Engineer: The target is a YbjN domain-containing protein from an unclassified Pseudomonas, and the binder is an 83-residue minibinder.

Target sequence: MVELRDSRLSSKYESLLLSLNYKISSVEDDAVYFHDKEGFIYRLVFDEKTPTYIAVVFGISGFVDDIDPMRRFNAVQYVNENIKCVKVYFDDESAQFSCEQFLYDVSNLQDFIEDSIPAMHVALKELVKVLRSDD

Starting binder: GRKVVILFQDVEDYEEAAEIAKEVAAEVFGEDPDDIEEIDFPDDDDDDDYVLVIVVKNDDGSYTVRILDDDAKVIYSKKFKVQ

A model of the two together, with the target as the first chain:
């Protein structure tokens, strides 16, 4: 009997997220989109070329599109400089927050996600606060 | 009235989602929906007065509304069906 093996990271992480009781909304070659218990959407990002690389990403949209680009740049710089373990950038009107690591032991995935989510929420709150002020 | 910054995940109709966010904030804080003030982001005078409301469009067409406080803690989360 010959079975097709599914060795893709997407299948591995989909299964791991399901085993941790996350709800999966979609699966892509390099990401799995999932919901936390309270309904926010995140994605787990990985790279077949660098299998230990992993990120949790939190995307938020609705920022006004007429913000002065320098205010946006300075706010992003401030958050990246001052909020531990979180990167932020804008993609159009959407802010993307990520926590990244090299994951050598998948048993640590749950702790990584659970630590990353509050950190990205703090980064979002700080980004909103800093965008209010050019002074 | 209560000042809110409204942001979104997976929302197509920002106007519809923002109206839901304002109604939910009014209910949570015991105010008239007409008294909820949507702002783009807080200024120096608003620093301690606003809440962040995030609206998620669910796959079934309902919305989930979450409210974050000054410490980025979720203080409200509820799923709503649109009429």
């Amino acid at each position: 009997m010959v079975e097709l093996r599914d060795s893709r990271l997407s299948s591995k992480y989909e299964s791991l997220l399901l085993s941790l009781n996350y709800k999966i909304s979609s699966v892509e070659d390099d990401a799995v989109y999932f919901h936390d218990k309270e309904g926010f959407i995140y994605r787990l990002v990985f790279d077949e070329k660098t299998p230990t690389y992993i990120a949790v990403v939190f995307g938020i949209s609705g920022f006004v599109d007429d913000i002065d680009p320098m205010r946006r740049f300075n706010a992003v710089q401030y958050v990246n400089e001052n909020i531990k373990c979180v990167k932020v950038y804008f993609d159009d009107e959407s802010a993307q927050f990520s926590c990244e690591q090299f994951l050598y032991d998948v048993s640590n995935l749950q702790d990584f996600i659970e630590d990353s989510i509050p950190a990205m929420h703090v980064a979002l709150k700080e980004l909103v606060k800093v965008l209010r002020s050019d002074d | 009235g209560r000042k809110v910054v409204i942001l979104f995940q997976d929302v197509e109709d920002y106007e519809e989602a923002a109206e839901i966010a304002k109604e939910v904030a009014a209910e949570v804080f015991g105010e008239d929906p007409d008294d909820i003030e949507e702002i783009d982001f807080p200024d120096d005078d608003d620093d301690d007065d606003y809440v962040l409301v995030i609206v998620v469009k669910n796959d079934d067409g309902s919305y989930t509304v979450r409210i974050l406080d000054d410490d980025a803690k979720v203080i409200y989360s509820k799923k709503f069906k649109v009429q």

What does the site look like?

Analyst: It spans target strand residues F40, I41 and F58 to S61, the loop from G62, and a helix carrying H121, L124, K125 and V128, with R132 just beyond. Every structure and binding effect described here is computed, not measured. Each step is compared with the best design so far, the reference.

Engineer: The first step is Q9→V/I54→Y/S77→D. Binder strand residue Q9 hydrogen-bonds to the target backbone at I41 and G59, I54 rests on target F40 and I60, and S77 bonds to target E38's backbone.

Analyst: It ranks far lower, with no reliable placement of the binder. Valine cannot make Q9's side-chain bonds, tyrosine may crowd the site, and aspartate may repel E38, but these effects cannot be separated.

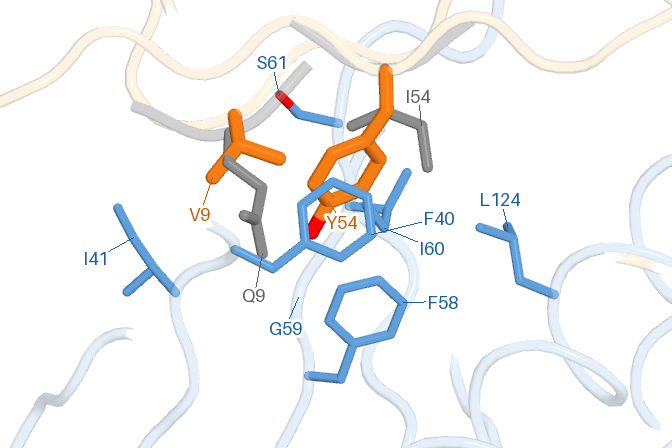
Q9→V and I54→Y overlaid on the earlier pose near target F40, I41 and I60, with old side chains gray, new ones orange and target residues blue. In every panel, a dashed line is a polar contact in that particular model; the text counts only contacts that most of the models share.

Engineer: What about F41→V? This binder loop residue contacts target I67, L131 and R132.

Analyst: The ranking holds level, and the reference stays. Valine loses I67 but keeps the other contacts, so the ring seems dispensable.

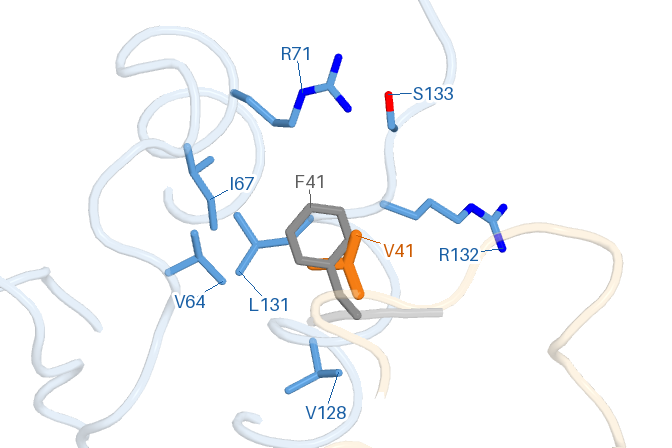
F41→V beside target I67, L131 and R132.

Engineer: Next is Y14→H, in the binder's first helix. The tyrosine hydrogen-bonds to target S61 and lies against G62.

Analyst: The modelled interface improves, making this the reference. Histidine only grazes G62, which does not explain the gain. Shifts elsewhere may contribute: binder D59 forms a salt bridge with target K23, and binder T64 bonds to target E38's backbone.

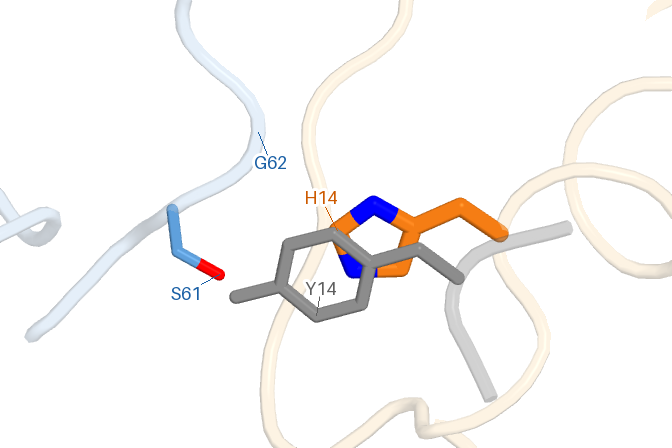
Y14→H beside target S61 and G62.

Engineer: And D45→K, at a binder loop position with no lasting target contact?

Analyst: That ranks lower and is dropped. The lysine brushes target R132, while binder D44 and D47 lose their salt bridges to it. A positive charge probably disturbs this acidic loop's approach to the arginine.

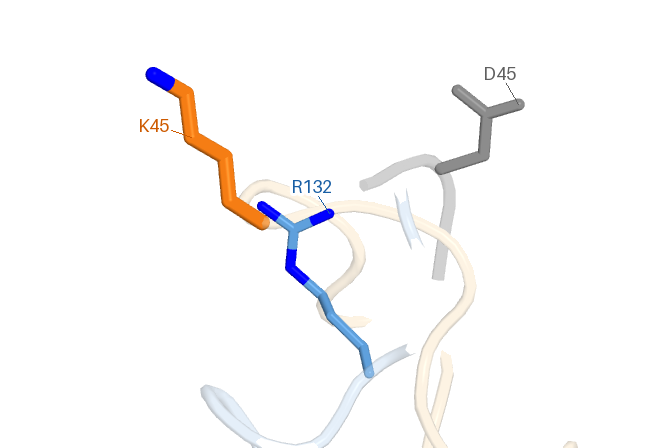
D45→K near target R132, with the old binder overlaid on the new pose.

Engineer: Now F41→V/D46→K/L68→F. Binder F41 touches target V64, I67, L131 and R132, D46 has no stable partner, and L68, on a binder strand, meets target H121.

Analyst: This ranks higher, and all three replacements enter the reference. V41 contacts target L131, R132 and S133, K46 remains unpartnered, and F68 keeps H121. F41→V was neutral alone, which points toward the others or the combination, without singling one out.

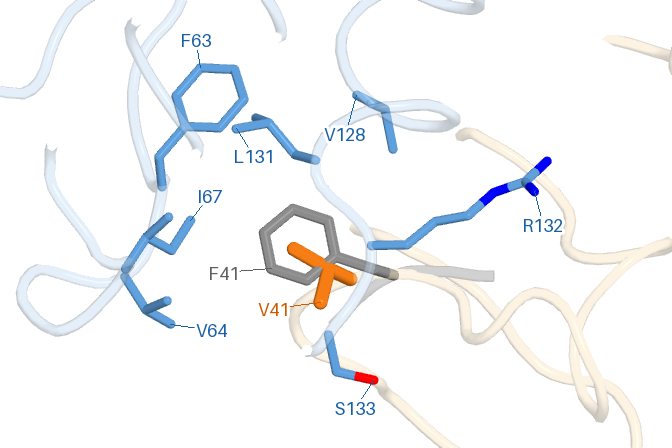
F41→V among target V64, I67, L131, R132 and S133.

Engineer: What does F8→V do? Binder F8 pairs backbone to backbone with target S61, makes a further backbone hydrogen bond to it, and covers G62.

Analyst: The modelled interface deteriorates sharply, so F8 stays. Valine keeps the pairing but loses the further bond and the G62 contact. Glycine leaves its backbone exposed, and a flat ring probably covers it better than a short, branched side chain.

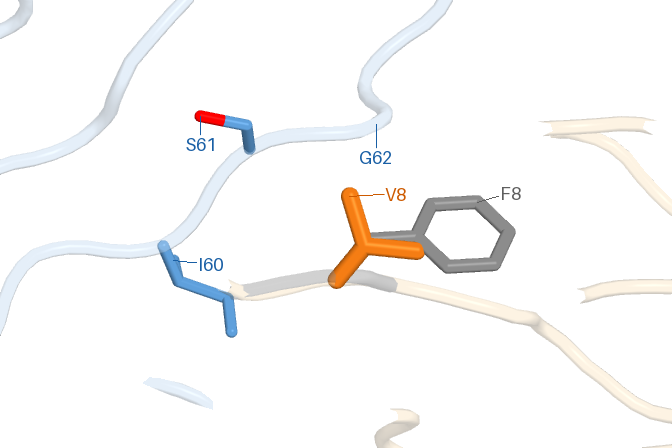
F8→V beside target I60, S61 and G62.

Engineer: Take D40→I/D43→N in the binder loop. D40 leans on target V64, and D43 has no regular contact.

Analyst: The pair ranks far lower and is discarded. Binder I40 keeps V64, and N43 gains a backbone hydrogen bond to target R71, but binder D59 and T64 lose target K23 and E38. Removing negative charge may shift the binder, though neither replacement is isolated.

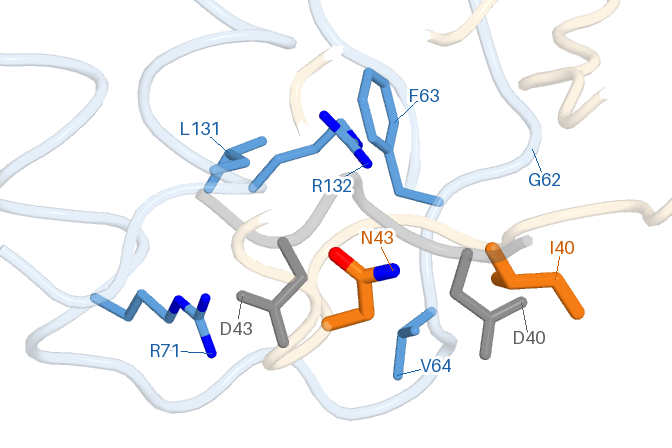
D40→I and D43→N near target V64 and R71, with the old binder overlaid on the new pose.

Engineer: Then L7→N/Q9→W/D40→K. Binder strand residue L7 nestles against target I60, G62 and F63, Q9 bonds to the target backbone, and D40 touches target V64.

Analyst: It ranks far lower, and its pose is too uncertain to read. Asparagine brings polarity to a hydrophobic patch, tryptophan replaces a slender amide, and lysine reverses a charge. Any could be responsible, and none is kept.

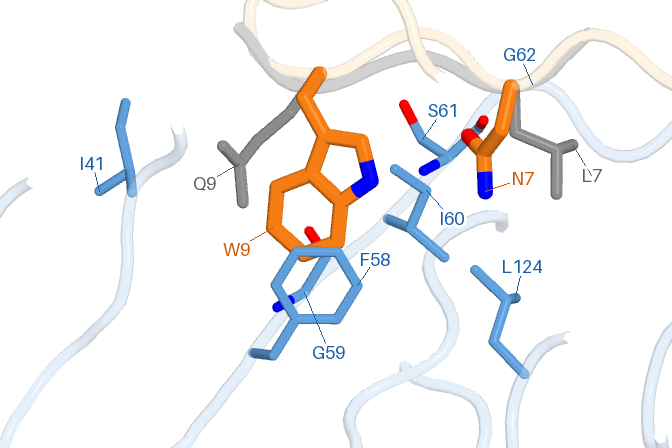
L7→N and Q9→W overlaid on the earlier pose near target I41, G59, I60 and G62.

Engineer: How about V55→A/T64→R/F68→Y, all on binder strands? V55 skims target F40, T64 touches F40 and bonds to target E38's backbone, and F68 meets target H121.

Analyst: The modelled interface deteriorates badly, and the reference stands. A55 loses contact, and R64 keeps the bond but not the packing. Y68 reaches F40 and hydrogen-bonds to H121, so a new bond does not guarantee a gain. Lost packing may outweigh it.

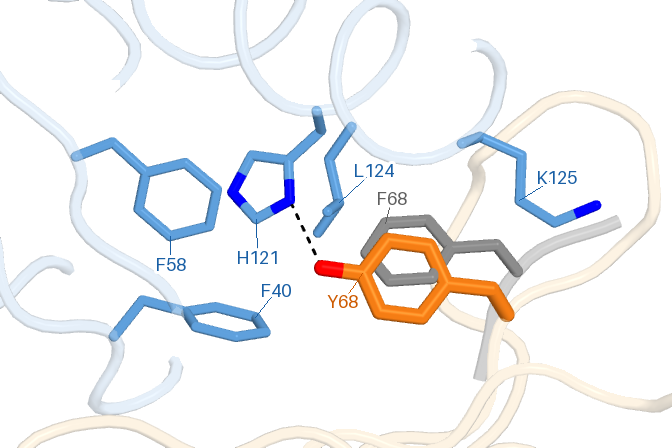
F68→Y near target F40, H121 and K125.

Engineer: Next, R66→Q. This binder strand arginine forms salt bridges with target D36 and E38 and lies against F40.

Analyst: It ranks lower and is not adopted. Glutamine keeps F40 and bonds to E38's backbone, but the salt bridges go, as does binder T64's hold on E38. Those losses together may account for the drop.

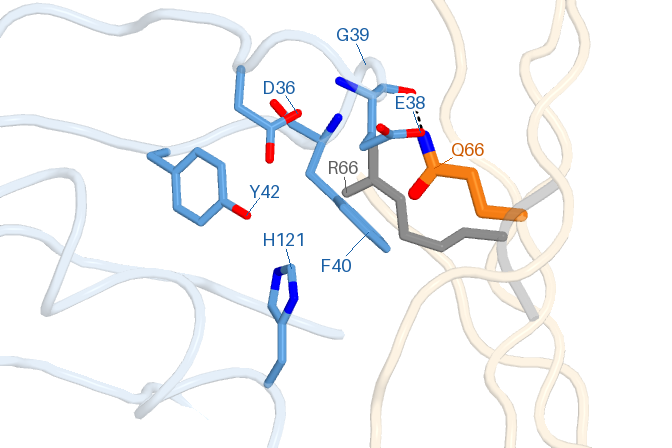
R66→Q beside target D36, E38 and F40.

Engineer: What about Q9→E, where the binder's amide bonds to the backbone of target I41 and G59?

Analyst: Despite the similar shape, it ranks far lower, so Q9 remains. Glutamate keeps the I41 bond and touches target F40 and F58, but loses G59. An amide both donates and accepts hydrogen bonds, whereas a carboxylate only accepts. That difference, with a charge among hydrophobic neighbours, is the likely cause.

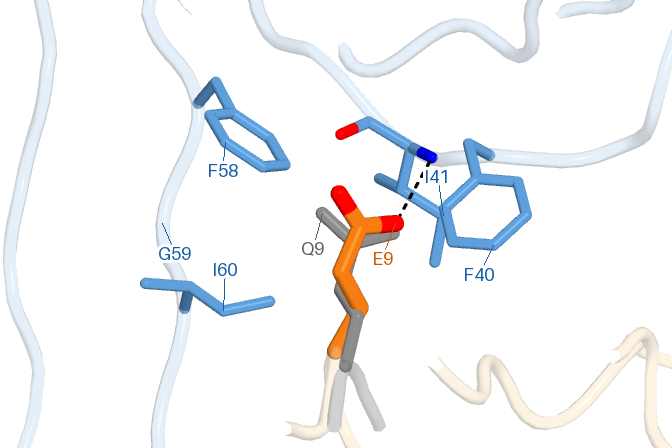
Q9→E near target F40, I41, F58 and G59.

Engineer: Now D44→L/R66→A. Binder loop residue D44 has a salt bridge with target R132, and R66 has its bridges to target D36 and E38.

Analyst: The modelled interface improves, giving a new reference. L44 lies along R132 and pairs backbones with target S133, and binder K46 gains a backbone bond to R132. A66 keeps target F40, which binder F68 now also reaches. Packing and backbone bonds apparently compensate for the salt bridges, though neither replacement can take sole credit.

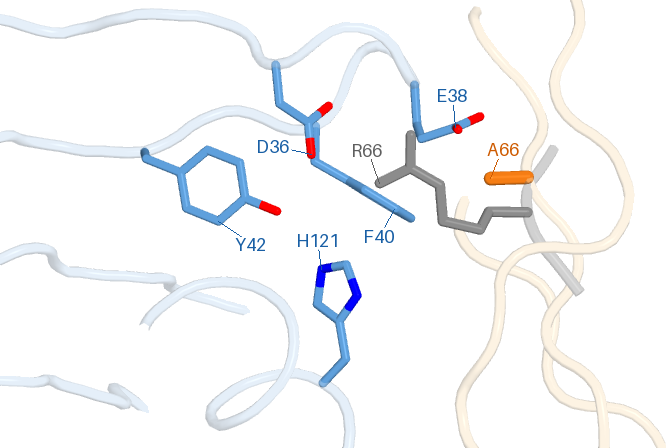
R66→A beside target D36, E38 and F40.

Engineer: Then L44→V/F68→I/D69→E. Binder L44 holds target R132 and S133, F68 spans target F40 and H121, and loop residue D69 grazes target K125.

Analyst: This ranks lower and is set aside. V44 and E69 keep the old contacts, while I68 trades H121 for K125. Losing H121 is a plausible cause, but it is not tested separately.

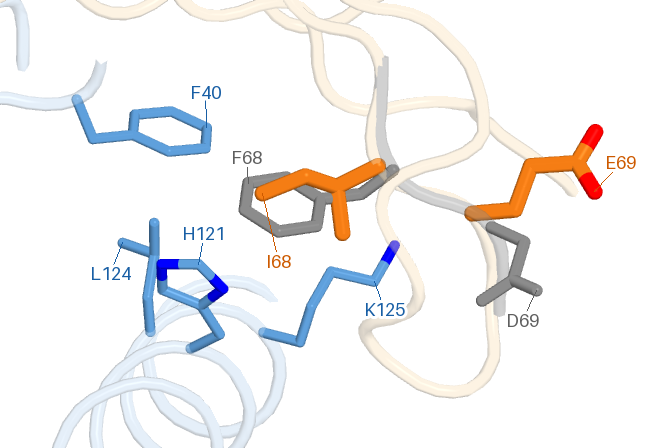
F68→I and D69→E near target F40, H121 and K125.

Engineer: And H14→S/L44→I/A66→M? Binder H14 lightly touches target S61 and G62, L44 meets target R132 and S133, and A66 sits on target F40.

Analyst: The ranking is essentially unchanged, as is the reference. S14 loses contact, I44 behaves like leucine, and M66 extends to target E38 and G39. These positions seem tolerant, unless opposing effects cancel.

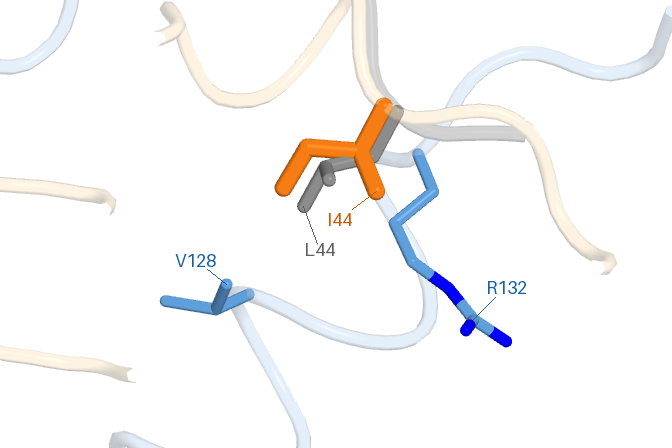
L44→I beside target V128 and R132.

Engineer: Next is L7→F/A72→E. Binder L7 contacts target I60, G62 and F63, and loop residue A72 tucks against target H121, V122 and K125.

Analyst: The modelled interface deteriorates, so both are dropped. F7 adds target L124 and V128, but binder L52 loses L124 and binder I54 loses I60. E72 loses H121. The ring may displace its neighbours, or glutamate may fit poorly against the helix.

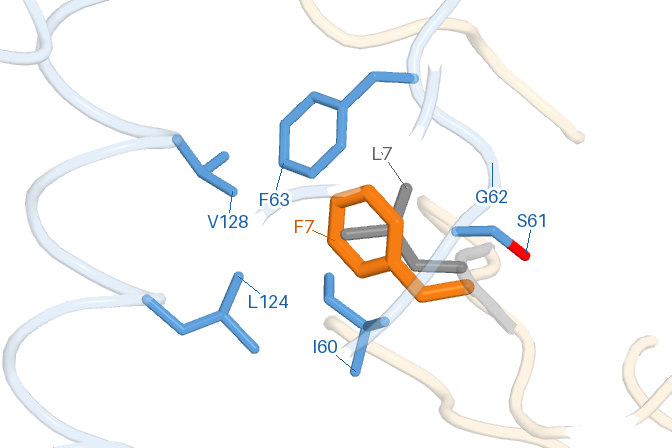
L7→F among target I60, F63, L124 and V128.

Engineer: What about F8→Y/P42→G/K46→P? Binder F8 engages target S61 and G62. In the binder loop, P42 touches target V64 and I67, and K46's backbone bonds to target R132 and S133.

Analyst: It ranks about level, leaving the reference in place. Y8 retains phenylalanine's contacts, consistent with a preference for a ring. G42 exchanges its packing for a backbone bond to target R71, and P46 keeps the R132 bond while resting on S133.

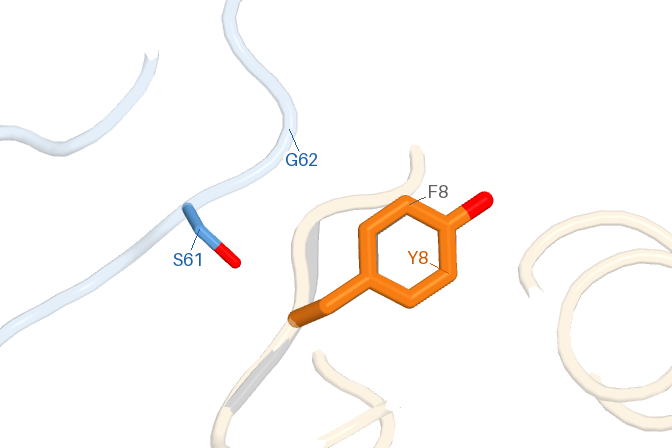
F8→Y beside target S61 and G62.

Engineer: Now K46→E/A66→Q/F68→H. Binder K46 bonds to target R132 and S133, A66 touches target F40, and F68 covers F40 and target H121.

Analyst: The modelled interface deteriorates steeply, and nothing carries forward. E46 loses S133, Q66 adds a bond to target E38's backbone, and H68 loses H121. Binder L52 and A72 also lose contacts with the target helix. A looser hold there may be the cause, though the blame cannot be apportioned.

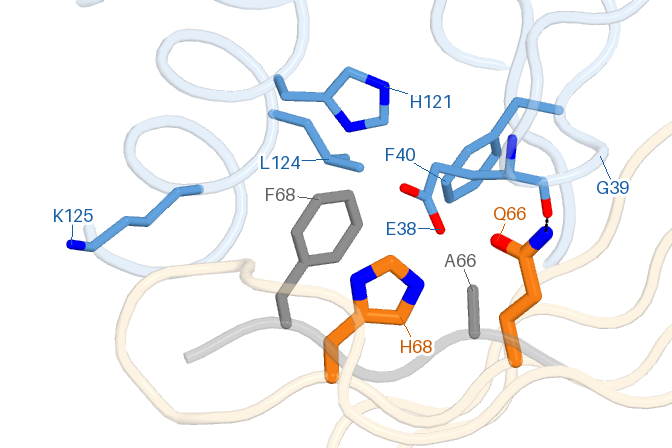
A66→Q and F68→H near target E38, F40 and H121.

Engineer: Take L52→I/K57→R/F68→M. Binder strand residue L52 rests on target L124 and K125, K57 brushes target I41, and F68 meets target F40 and H121.

Analyst: There is no real change in rank, so the reference holds. I52 shifts to K125 and target V128, R57 stays peripheral, and M68 contacts H121 and L124. A flexible hydrophobic side chain can apparently stand in for the ring here.

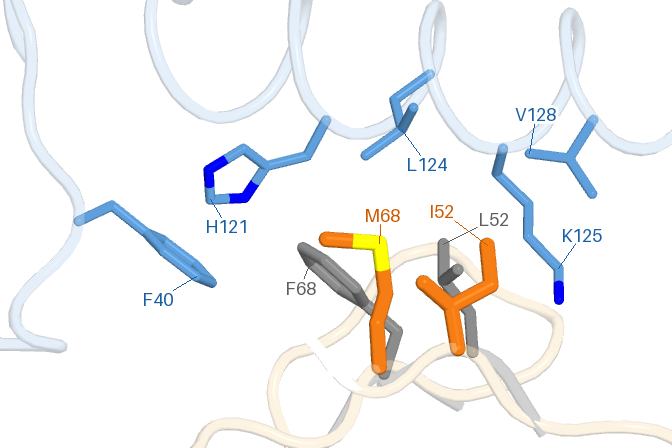
L52→I and F68→M near target H121, L124, K125 and V128.

Engineer: And P42→K, where the binder's proline touches target V64 and I67?

Analyst: The modelled interface holds steady, and proline stays. Lysine keeps both contacts and adds target D66 without a salt bridge. Its hydrocarbon stretch probably supplies similar packing.

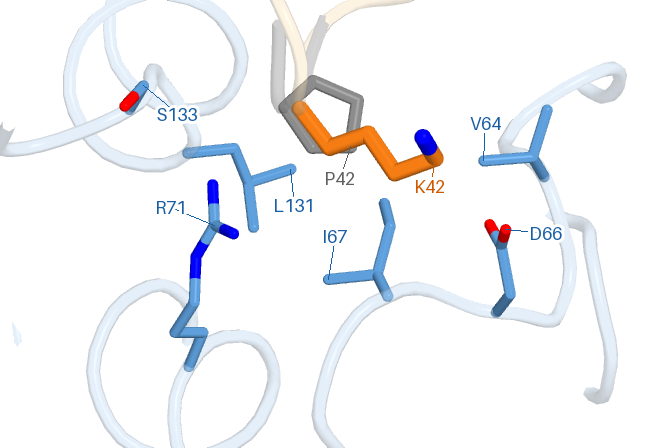
P42→K beside target V64, D66 and I67.

Engineer: Which design is best overall?

Analyst: The reference carrying Y14→H/F41→V/D44→L/D46→K/R66→A/L68→F. It ranks far higher than the start, and its interface is predicted with confidence.

Final binder: GRKVVILFQDVEDHEEAAEIAKEVAAEVFGEDPDDIEEIDVPDLDKDDDYVLVIVVKNDDGSYTVAIFDDDAKVIYSKKFKVQ

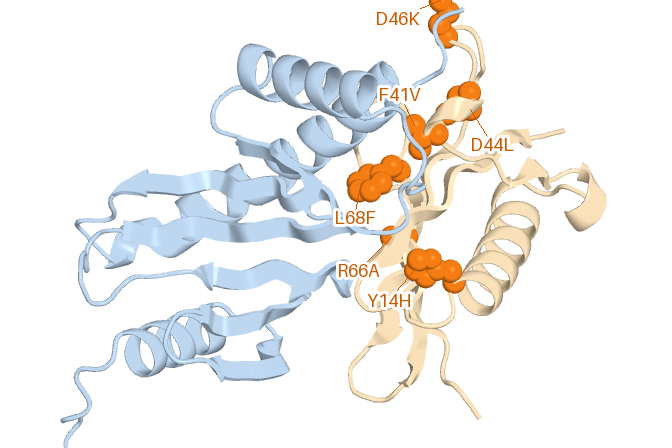
The whole final complex, with the target pale blue, the binder pale orange and side chains that differ from the start as orange spheres.

Engineer: What does this target want from a binder?

Analyst: The predictions favor a binder strand paired with target S61. It carries an aromatic ring at position 8 over target G62, and glutamine at 9 bonding to the backbone of target I41 and G59. Leucine at 7 fits against target I60 and F63, although its alternatives appear only in combinations.

They also favor hydrophobic cover for target F40 and the helix from H121 to V128, supplied by binder L52, I54, V56, F68 and A72. Phenylalanine or methionine at binder 68 keeps H121, while designs with isoleucine, histidine or tyrosine there rank lower, always alongside other replacements. Near target R132 and S133, leucine or isoleucine at binder 44 suits a loop held by backbone bonds. Binder positions 14, 41 and 42 appear more forgiving.

The clearest replacements to avoid are valine at binder 8 and glutamate at 9, followed by lysine at 45 and glutamine at 66. An added contact or hydrogen bond is not enough to raise the predicted ranking, particularly when existing packing is lost.